# Refining a minibinder against the MGS-like domain of carbamoyl phosphate synthase

The target is the MGS-like domain of the carbamoyl phosphate synthase large chain from *Streptomyces coelicolor*. Its binding site is mostly helical, with additional loop residues from the N-terminus and from further along the chain.

Target sequence: GPLPTKGRAFISVANRDKRSMIFPARELVAHGFELMATSGTAEVLKRNGINATVVRKQSEGTGPNGEKTIVQLIHDGEVDLIVNTPYGTSGRLDGYDIRTAAVARSVPCLTTVQALAAAVQGIDALNHGDVGVRSLQEHAAFLIAA

The starting design is a helical minibinder of 91 residues: SRRAEEFSREELEFLAASLRVLFAHDPRFRPLYEIFRGDEEKIIRFVESLLEEPPLGPYLVLGVGYAVTINPEFSEAVSSSLWERLRRAVR

Modelled complex:
Amino acid sequence: GPLPTKGRAFISVANRDKRSMIFPARELVAHGFELMATSGTAEVLKRNGINATVVRKQSEGTGPNGEKTIVQLIHDGEVDLIVNTPYGTSGRLDGYDIRTAAVARSVPCLTTVQALAAAVQGIDALNHGDVGVRSLQEHAAFLIAA
Amino acid sequence: SRRAEEFSREELEFLAASLRVLFAHDPRFRPLYEIFRGDEEKIIRFVESLLEEPPLGPYLVLGVGYAVTINPEFSEAVSSSLWERLRRAVR
Repeated sequence: GPLPTKGRAFISVANRDKRSMIFPARELVAHGFELMATSGTAEVLKRNGINATVVRKQSEGTGPNGEKTIVQLIHDGEVDLIVNTPYGTSGRLDGYDIRTAAVARSVPCLTTVQALAAAVQGIDALNHGDVGVRSLQEHAAFLIAA
Repeated sequence: SRRAEEFSREELEFLAASLRVLFAHDPRFRPLYEIFRGDEEKIIRFVESLLEEPPLGPYLVLGVGYAVTINPEFSEAVSSSLWERLRRAVR
């Protein structure tokens, strides 16, 4: 499916990425995204003034009051964008389940902070720039005609 | 062009592949997929031309973001060096 310019974004990043994801995450909120995150990521976001709804990892299972995991939320259509930079054996296994669900539901899944930063800049161009898909199409047509 | 010369052939091929993924999978860009279908050299030349047109450069960045969504191998291929040079080139 198309790369979204607003909606609900899930963020769960490895510890080494927690500092570097702050600026791009703030930019997602500025574009109109509501954030969801696993507890560790949400804690860092909150300390930096960014609110995110805490969501359970797949490995944590359904909560005692029926709280859904991220994989359940993806399958239920509740997630428009995923940022997941897993590390280590446990992180890689959780990341696999997230990416598998994302593919099944055609939800974009960004797996590095650099990819997130790239996507945010692209979304900004789509939302605020003078440049649109039509301008890109016109440029391509001009190049082909030459 | 001076900007395109800052990228190796392999890096230009990566950027071209990422644009192809974007064009194939985002309905907003589907007409561009048809324009470049079956012609790798044309899309590489397109990448080079986008690097020389600053207002269009952000689409290269968007292509990378989309490609990593579709295939984790694209996510693994985006180095900090490539990212920093791309950001600088399209700023």

All structures and binding effects here are predicted by computation rather than measured in a laboratory. Each candidate makes one or more changes to the binder, starting from the best design so far, and is compared with that design.

## 1. P58→K

The P58→K variant is predicted to bind much like the starting design. In binder helix 5, proline only grazes target A125, and lysine only grazes target D130, so the opposite charges form no steady salt bridge. Elsewhere, the backbone of binder V78 gains a hydrogen bond to target Q114, while binder K42 loses contact with target I144. The starting design stays.

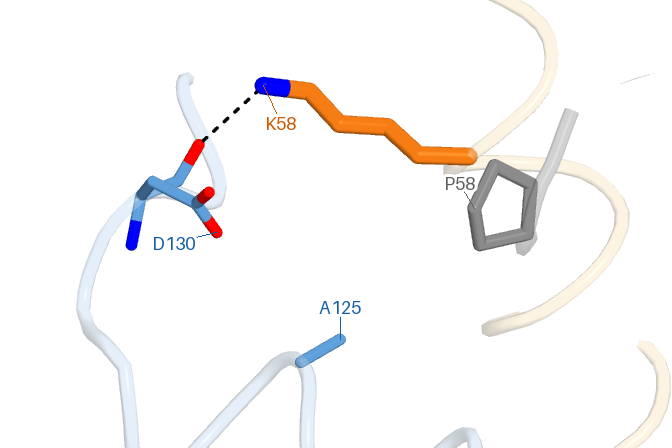
P58→K near target A125 and D130, with the old side chain in gray, the new one in orange and target residues in blue. Here and below, any dashes link polar atoms that lie close in one sampled model; a bond that most other predictions lack is treated as absent in the text.

## 2. F36→N/L50→D/P72→F

Basically, F36→N/L50→D/P72→F pushes predicted binding sharply downward. Beforehand, F36 in binder helix 3 rests on target A140, L50 in helix 4 rests on target L136, and P72 in helix 6 has no steady partner. The candidate cannot be placed reliably on the target, so its new contacts are unknown. Putting polar groups against nonpolar side chains is a likely cost, though no single change can be blamed. None is kept.

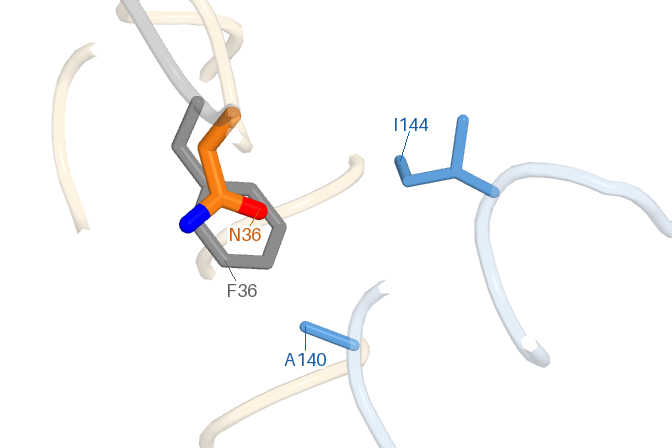
F36→N, laid onto the earlier design's pose, with target A140 and I144.

## 3. V78→L

Carrying V78→L, the binder is predicted to bind far better than the starting design. This loop residue lies against target Q114 before and after, but now its backbone also hydrogen-bonds to Q114. Binder T69 gains contact with target P4 as well.

That hydrogen bond also appears in candidate 1 without benefit, so it is probably not the whole explanation. Leucine is longer and branches farther from the backbone, which may let the loop sit more snugly. V78→L is carried forward.

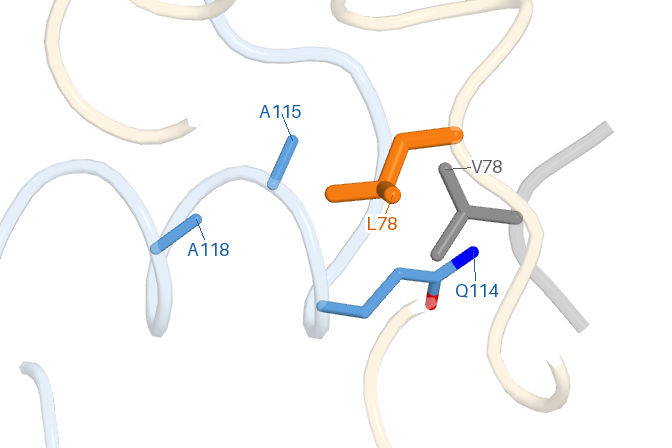
V78→L with target Q114, A115 and A118.

## 4. V68→A/S75→A/W83→L

The V68→A/S75→A/W83→L variant is modelled as a far weaker binder than the best design so far. In binder helix 5, A68 keeps valine's contact with target A115 but loses L110 and A119. In helix 6, A75 lacks the hydroxyl that bonds to target T111. In helix 7, L83 still meets target Q114 and A118 but, unlike tryptophan, misses A117 and Q121.

All three side chains shrink, probably leaving this surface poorly covered, and other contacts shift too. The candidate is dropped.

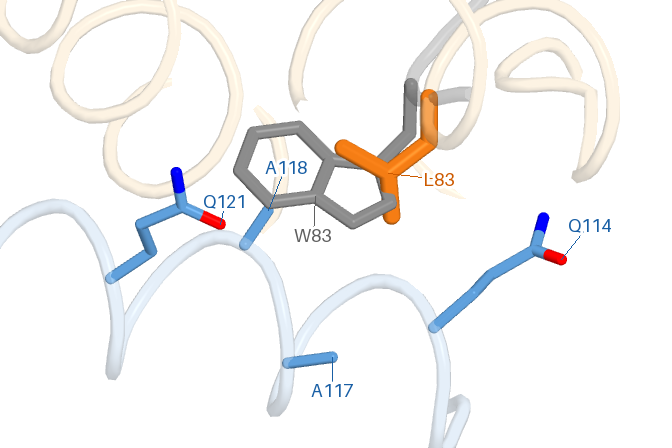
W83→L with target Q114, A117, A118 and Q121.

## 5. F29→D

F29→D drives computed binding steeply downward. From binder helix 3, phenylalanine covers target V133 and L136, whereas aspartate merely brushes L136 and Q137. Binder K42 also loses target I144. A short, charged side chain is costly to remove from water and offers little nonpolar surface, which likely makes it a poor partner for valine and leucine. F29 stays.

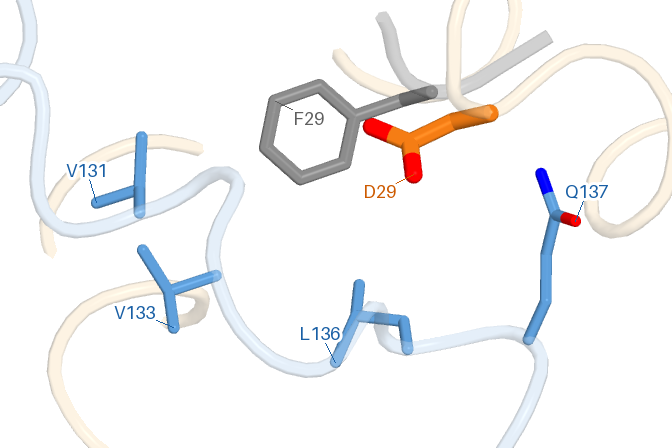
F29→D with target V131, V133, L136 and Q137.

## 6. T69→D

With T69→D, the binder is expected to bind far worse than the best design so far. T69, in binder helix 5, nestles among target L3, P4 and P108, and the candidate yields no trustworthy bound arrangement. Those nonpolar neighbours can accommodate threonine's methyl group, but presumably offer a carboxylate nothing to replace the water it would shed. The change is discarded.

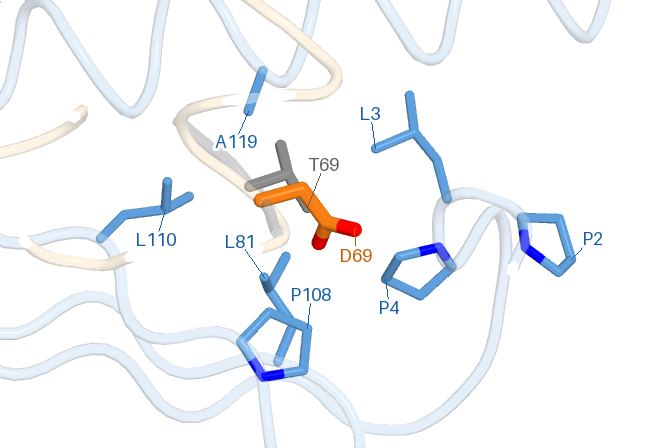
T69→D, overlaid on the earlier design's pose, with target residues including L3, P4 and P108.

## 7. S75→N

The S75→N variant is predicted to be a stronger binder than the best design so far. Serine, in binder helix 6, hydrogen-bonds to both the backbone and the side chain of target T111. Asparagine keeps the backbone bond, gives up the side-chain bond and settles against target A115. Its extra reach seems to combine a polar anchor with closer packing. S75→N joins V78→L.

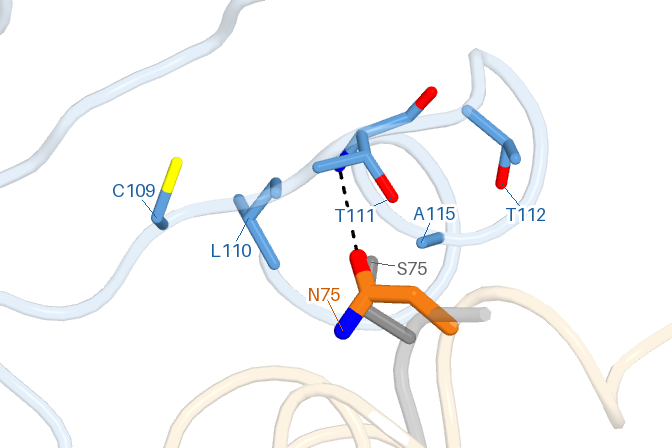
S75→N with target C109, L110, T111, T112 and A115.

## 8. F46→V/G65→V/R87→N

Together, F46→V/G65→V/R87→N send predicted binding far downward. F46, in binder helix 4, normally spans target L136, H139, A140 and L143. G65 in helix 5 lightly touches target L3, A118 and A119, and R87 in helix 7 skims target Q121.

The candidate has no dependable placement. Valine could be too small to replace the ring at 46 or too bulky to replace glycine at 65, but both ideas are conjecture. No change is kept.

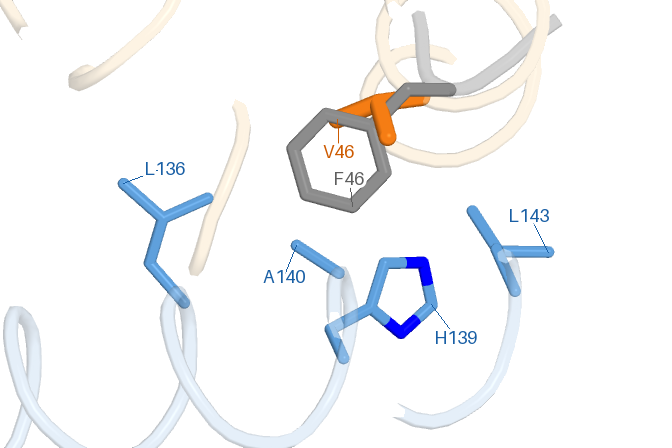
F46→V with target L136, H139, A140 and L143.

## 9. F29→M/N75→Q/L78→Y

Carrying F29→M/N75→Q/L78→Y, the binder is computed to bind far worse than the best design so far. Binder M29 holds target V133 but loses L136. Binder Q75 retains asparagine's contacts, adds hydrogen bonds to the target's C109 backbone and T111 side chain, and touches L110. Binder Y78 meets target Q114 and A118 but loses its backbone hydrogen bond, while binder W83 slips off target A117.

Extra hydrogen bonds are no guarantee of improvement, and here the losses may outweigh them. The candidate is set aside.

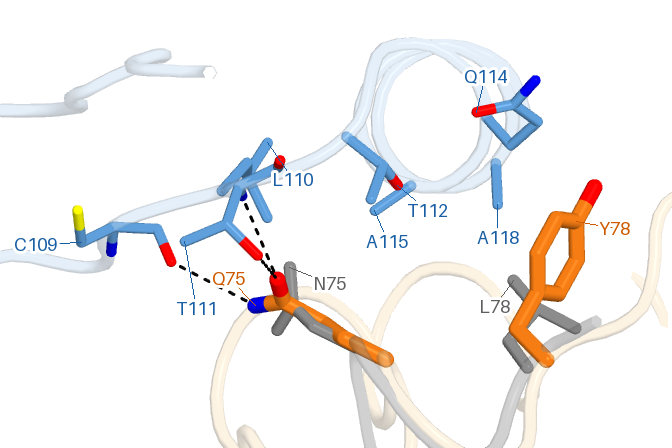
N75→Q and L78→Y with target residues including C109, T111, Q114 and A118.

## 10. F46→Y/V64→F/W83→F

The F46→Y/V64→F/W83→F variant is predicted to be a much weaker binder than the best design so far, and its position on the target is uncertain. Tyrosine adds a hydroxyl to the ring that sits among target L136, H139, A140 and L143. Phenylalanine adds bulk in binder helix 5, where V64 grazes target A118, and shrinks the ring at binder position 83, facing target Q114 to Q121. Both crowding and lost coverage are plausible. The changes are dropped.

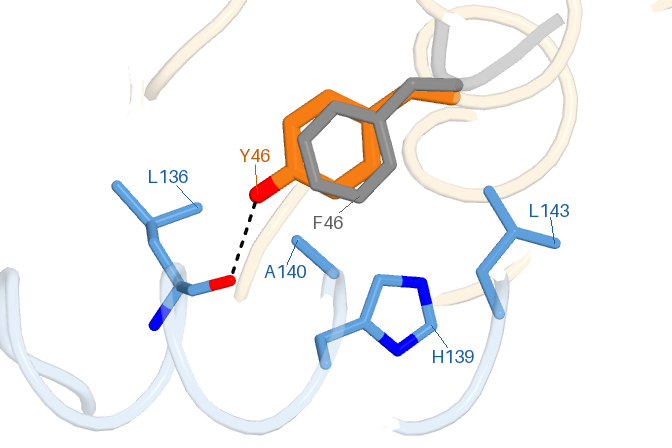
F46→Y with target L136, H139, A140 and L143.

## 11. P58→K/T69→V/I70→M

Basically, P58→K/T69→V/I70→M pushes predicted binding upward. All three lie in binder helix 5, where position 58 has no steady target contact before or after. V69 keeps target L3 and P108 and trades P4 for A119. M70 lies against target L3, whereas isoleucine only brushes G1. Binder S49 and E53 lose contact with target L143 and H139, respectively.

Valine replaces threonine's hydroxyl with a methyl, and methionine adds flexible reach. Both plausibly suit this nonpolar patch, although neither is tested alone. All three changes are carried forward.

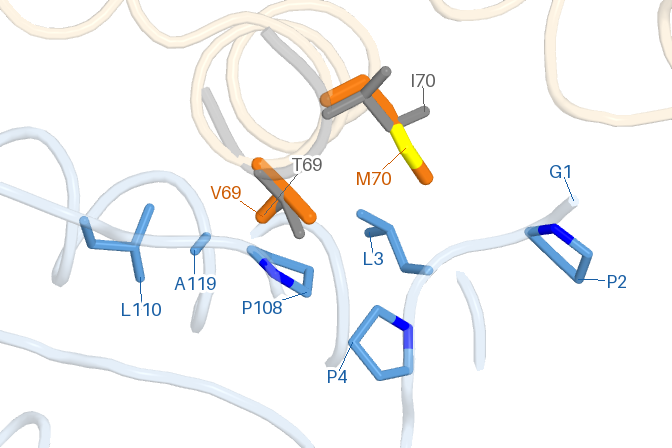
T69→V and I70→M with target residues including L3, P4, P108 and A119.

## 12. Y66→F

Bearing Y66→F, the binder is modelled to bind worse than the best design so far. Tyrosine, in binder helix 5, lies across target P2 and L3. Phenylalanine keeps only L3, and binder M70 loses its own contact with L3. No hydrogen bond from the tyrosine hydroxyl is seen, so it may instead extend the contact surface or help position the ring. Y66 stays.

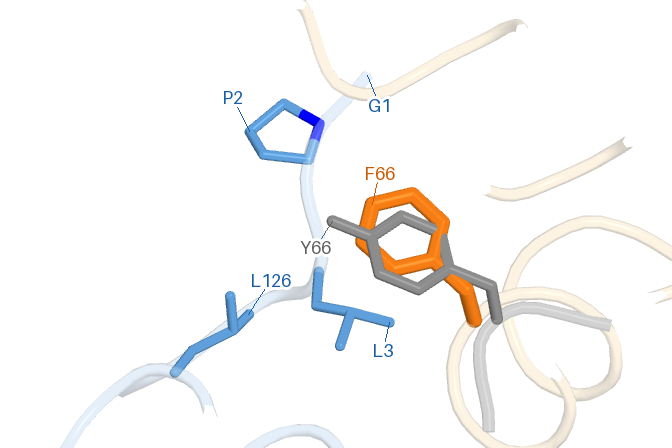
Y66→F with target G1, P2, L3 and L126.

## 13. V61→I/P72→E/S80→A

The V61→I/P72→E/S80→A variant is little different from the best design so far in predicted binding. In binder helix 5, I61 meets target Q121 just as valine does, and position 80 in helix 7 still only skims target Q114. Binder E72 forms a new salt bridge with target R99, while binder E53 and V69 pick up target H139 and P4.

The added contacts bring no evident gain, perhaps because a salt bridge often barely repays the water it displaces. Nothing is carried forward.

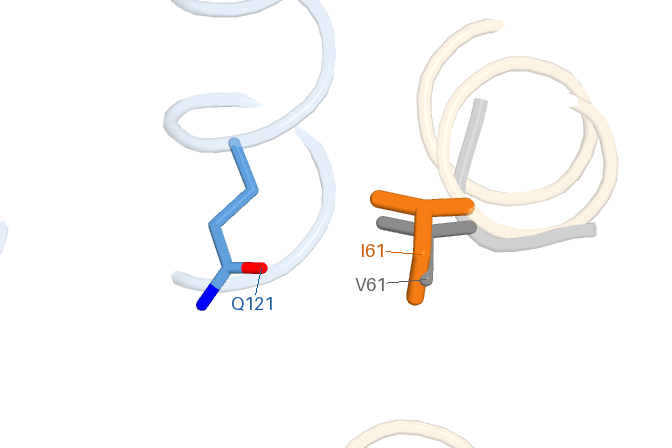
V61→I with target Q121.

## 14. H25→R/P31→K/P55→R

H25→R/P31→K/P55→R leaves computed binding about where it is. In binder helix 2, arginine grazes target G1 and P2, as histidine does. In helix 3, K31 makes firmer contact with target Q137 than proline, while position 55 in helix 5 remains without a steady partner. Binder F23 and E53 gain target L136 and H139. The new positive charges form no salt bridge with the target and seem merely tolerated. They are not kept.

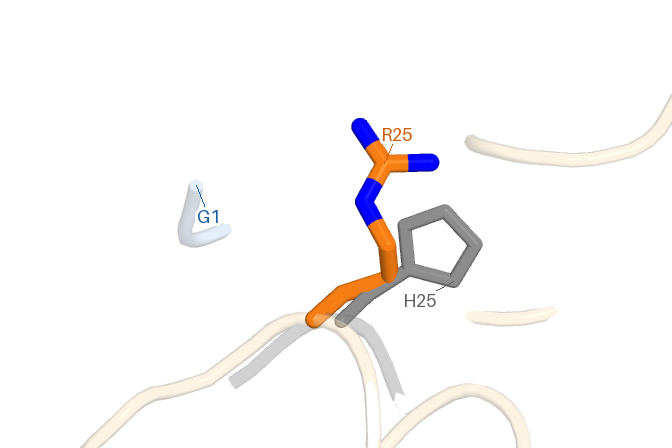
H25→R with target G1.

## 15. H25→R

Carrying H25→R alone, the binder is predicted to bind like the best design so far. Contact with target G1 and P2 stays faint, suggesting that this position contributes little. Elsewhere, binder P31 and S49 gain target Q137 and L143, and binder E76 hydrogen-bonds to target T111, without apparent benefit. H25 stays.

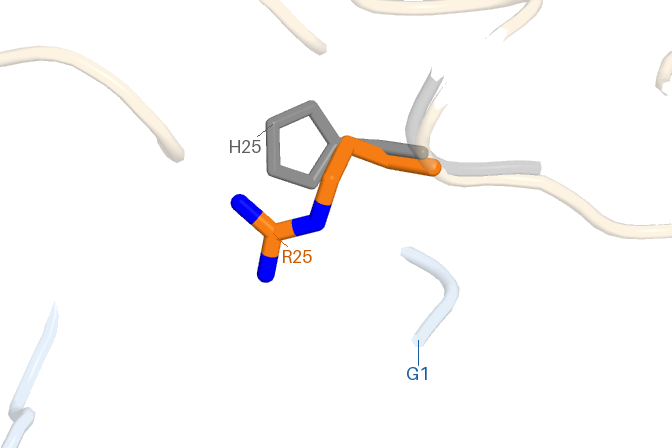
H25→R shown with G1 of the target.

## 16. F29→R/Y66→E/L78→I

The F29→R/Y66→E/L78→I variant is expected to be a far weaker binder than the best design so far. Binder R29 keeps target V133 but loses L136, and binder E66 keeps target L3 but loses P2. Binder I78 touches target Q114 and A115 without the backbone hydrogen bond. Binder V69 and M70 also lose target A119 and L3.

Replacing aromatic rings with charges on nonpolar patches is a likely cost, and the lost contacts echo candidates 5 and 12. The share of each change is unknown, and none is kept.

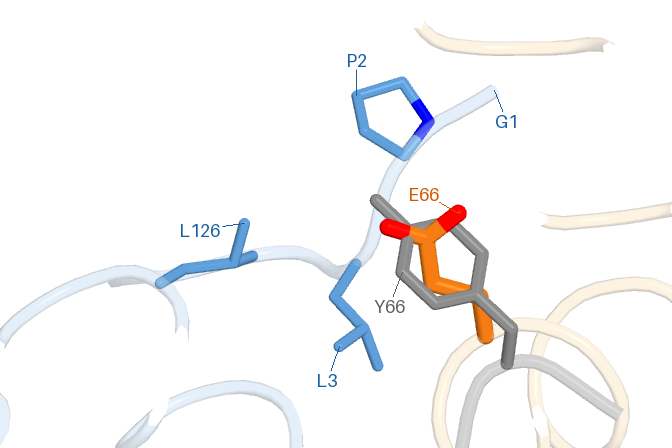
Y66→E with target G1, P2, L3 and L126.

## 17. S80→A

S80→A moves predicted binding essentially nowhere. Serine and alanine at this position in binder helix 7 both make only glancing contact with target Q114, and no other contact shifts. The hydroxyl appears dispensable, in line with candidate 13. S80 stays.

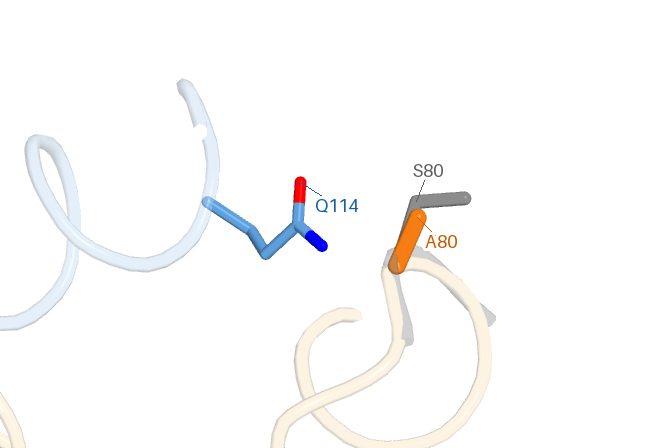
S80→A with target Q114.

## 18. G65→A

With G65→A, the binder is computed to bind about as well as the best design so far. Glycine, in binder helix 5, lightly touches target L3, A118 and A119. Alanine rests directly on A119, but binder V68 loses that same partner, so the methyl may simply exchange one contact for another. Binder E53 also gains target H139, and binder K58 hydrogen-bonds to the backbone of target D130. G65 stays.

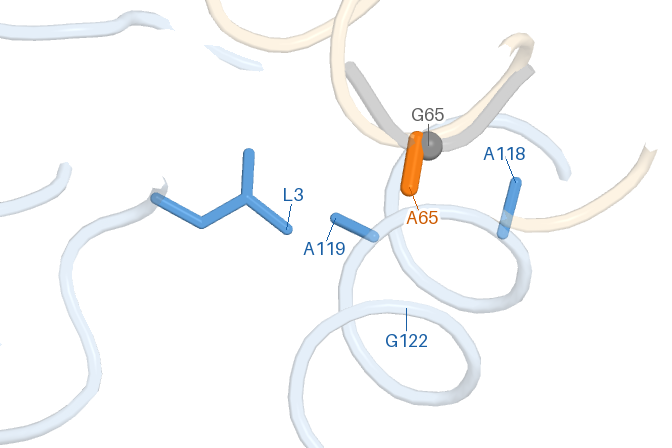
G65→A with target L3, A118, A119 and G122.

## The final design

The overall best is candidate 11, which carries P58→K/T69→V/I70→M/S75→N/V78→L. It is predicted to bind far better than the starting design, and its interface is modelled with confidence.

Final sequence: SRRAEEFSREELEFLAASLRVLFAHDPRFRPLYEIFRGDEEKIIRFVESLLEEPPLGKYLVLGVGYAVVMNPEFNEALSSSLWERLRRAVR

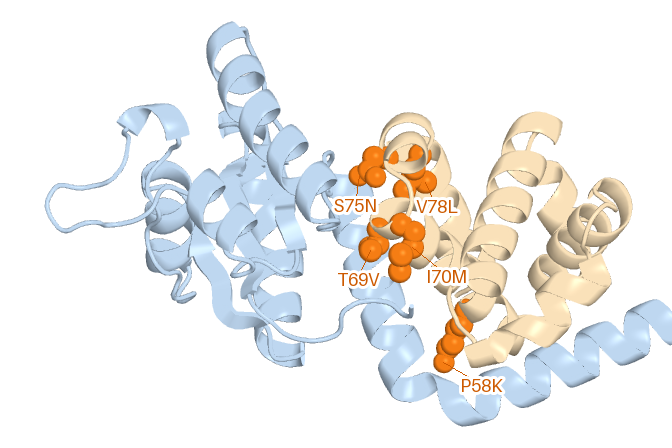
The final complex, with the target in pale blue, the binder in pale orange and side chains that differ from the start as orange spheres.

## What this target wants from a binder

Along target V133 to I144, the predictions favor broad nonpolar cover, supplied by binder F29, L32, I35, F36, F46 and L50, with hydrogen bonds from binder S49 and Y59. The case for phenylalanine is clearest at 29, where every replacement loosens contact with target L136. Support for F36, F46 and L50 comes only from their contacts and from combined changes.

Around target P2, L3 and P108, they favor tyrosine over phenylalanine at binder position 66, and a compact, uncharged residue at 69, best seen as valine paired with methionine at 70.

Along target L110 to Q121, they favor asparagine at binder position 75, bonded to the target's T111 backbone, and leucine at 78, against target Q114. Binder V68 and W83 cover the adjoining surface, and candidates that shrink them alongside other changes fare poorly.

The predictions argue against placing charges on the nonpolar patches, especially at binder positions 29 and 69, and against trimming well-packed side chains. The changes tried at binder positions 25, 31, 55, 58 and 80 appear tolerated but offer little, and an added hydrogen bond or salt bridge does not by itself promise stronger predicted binding.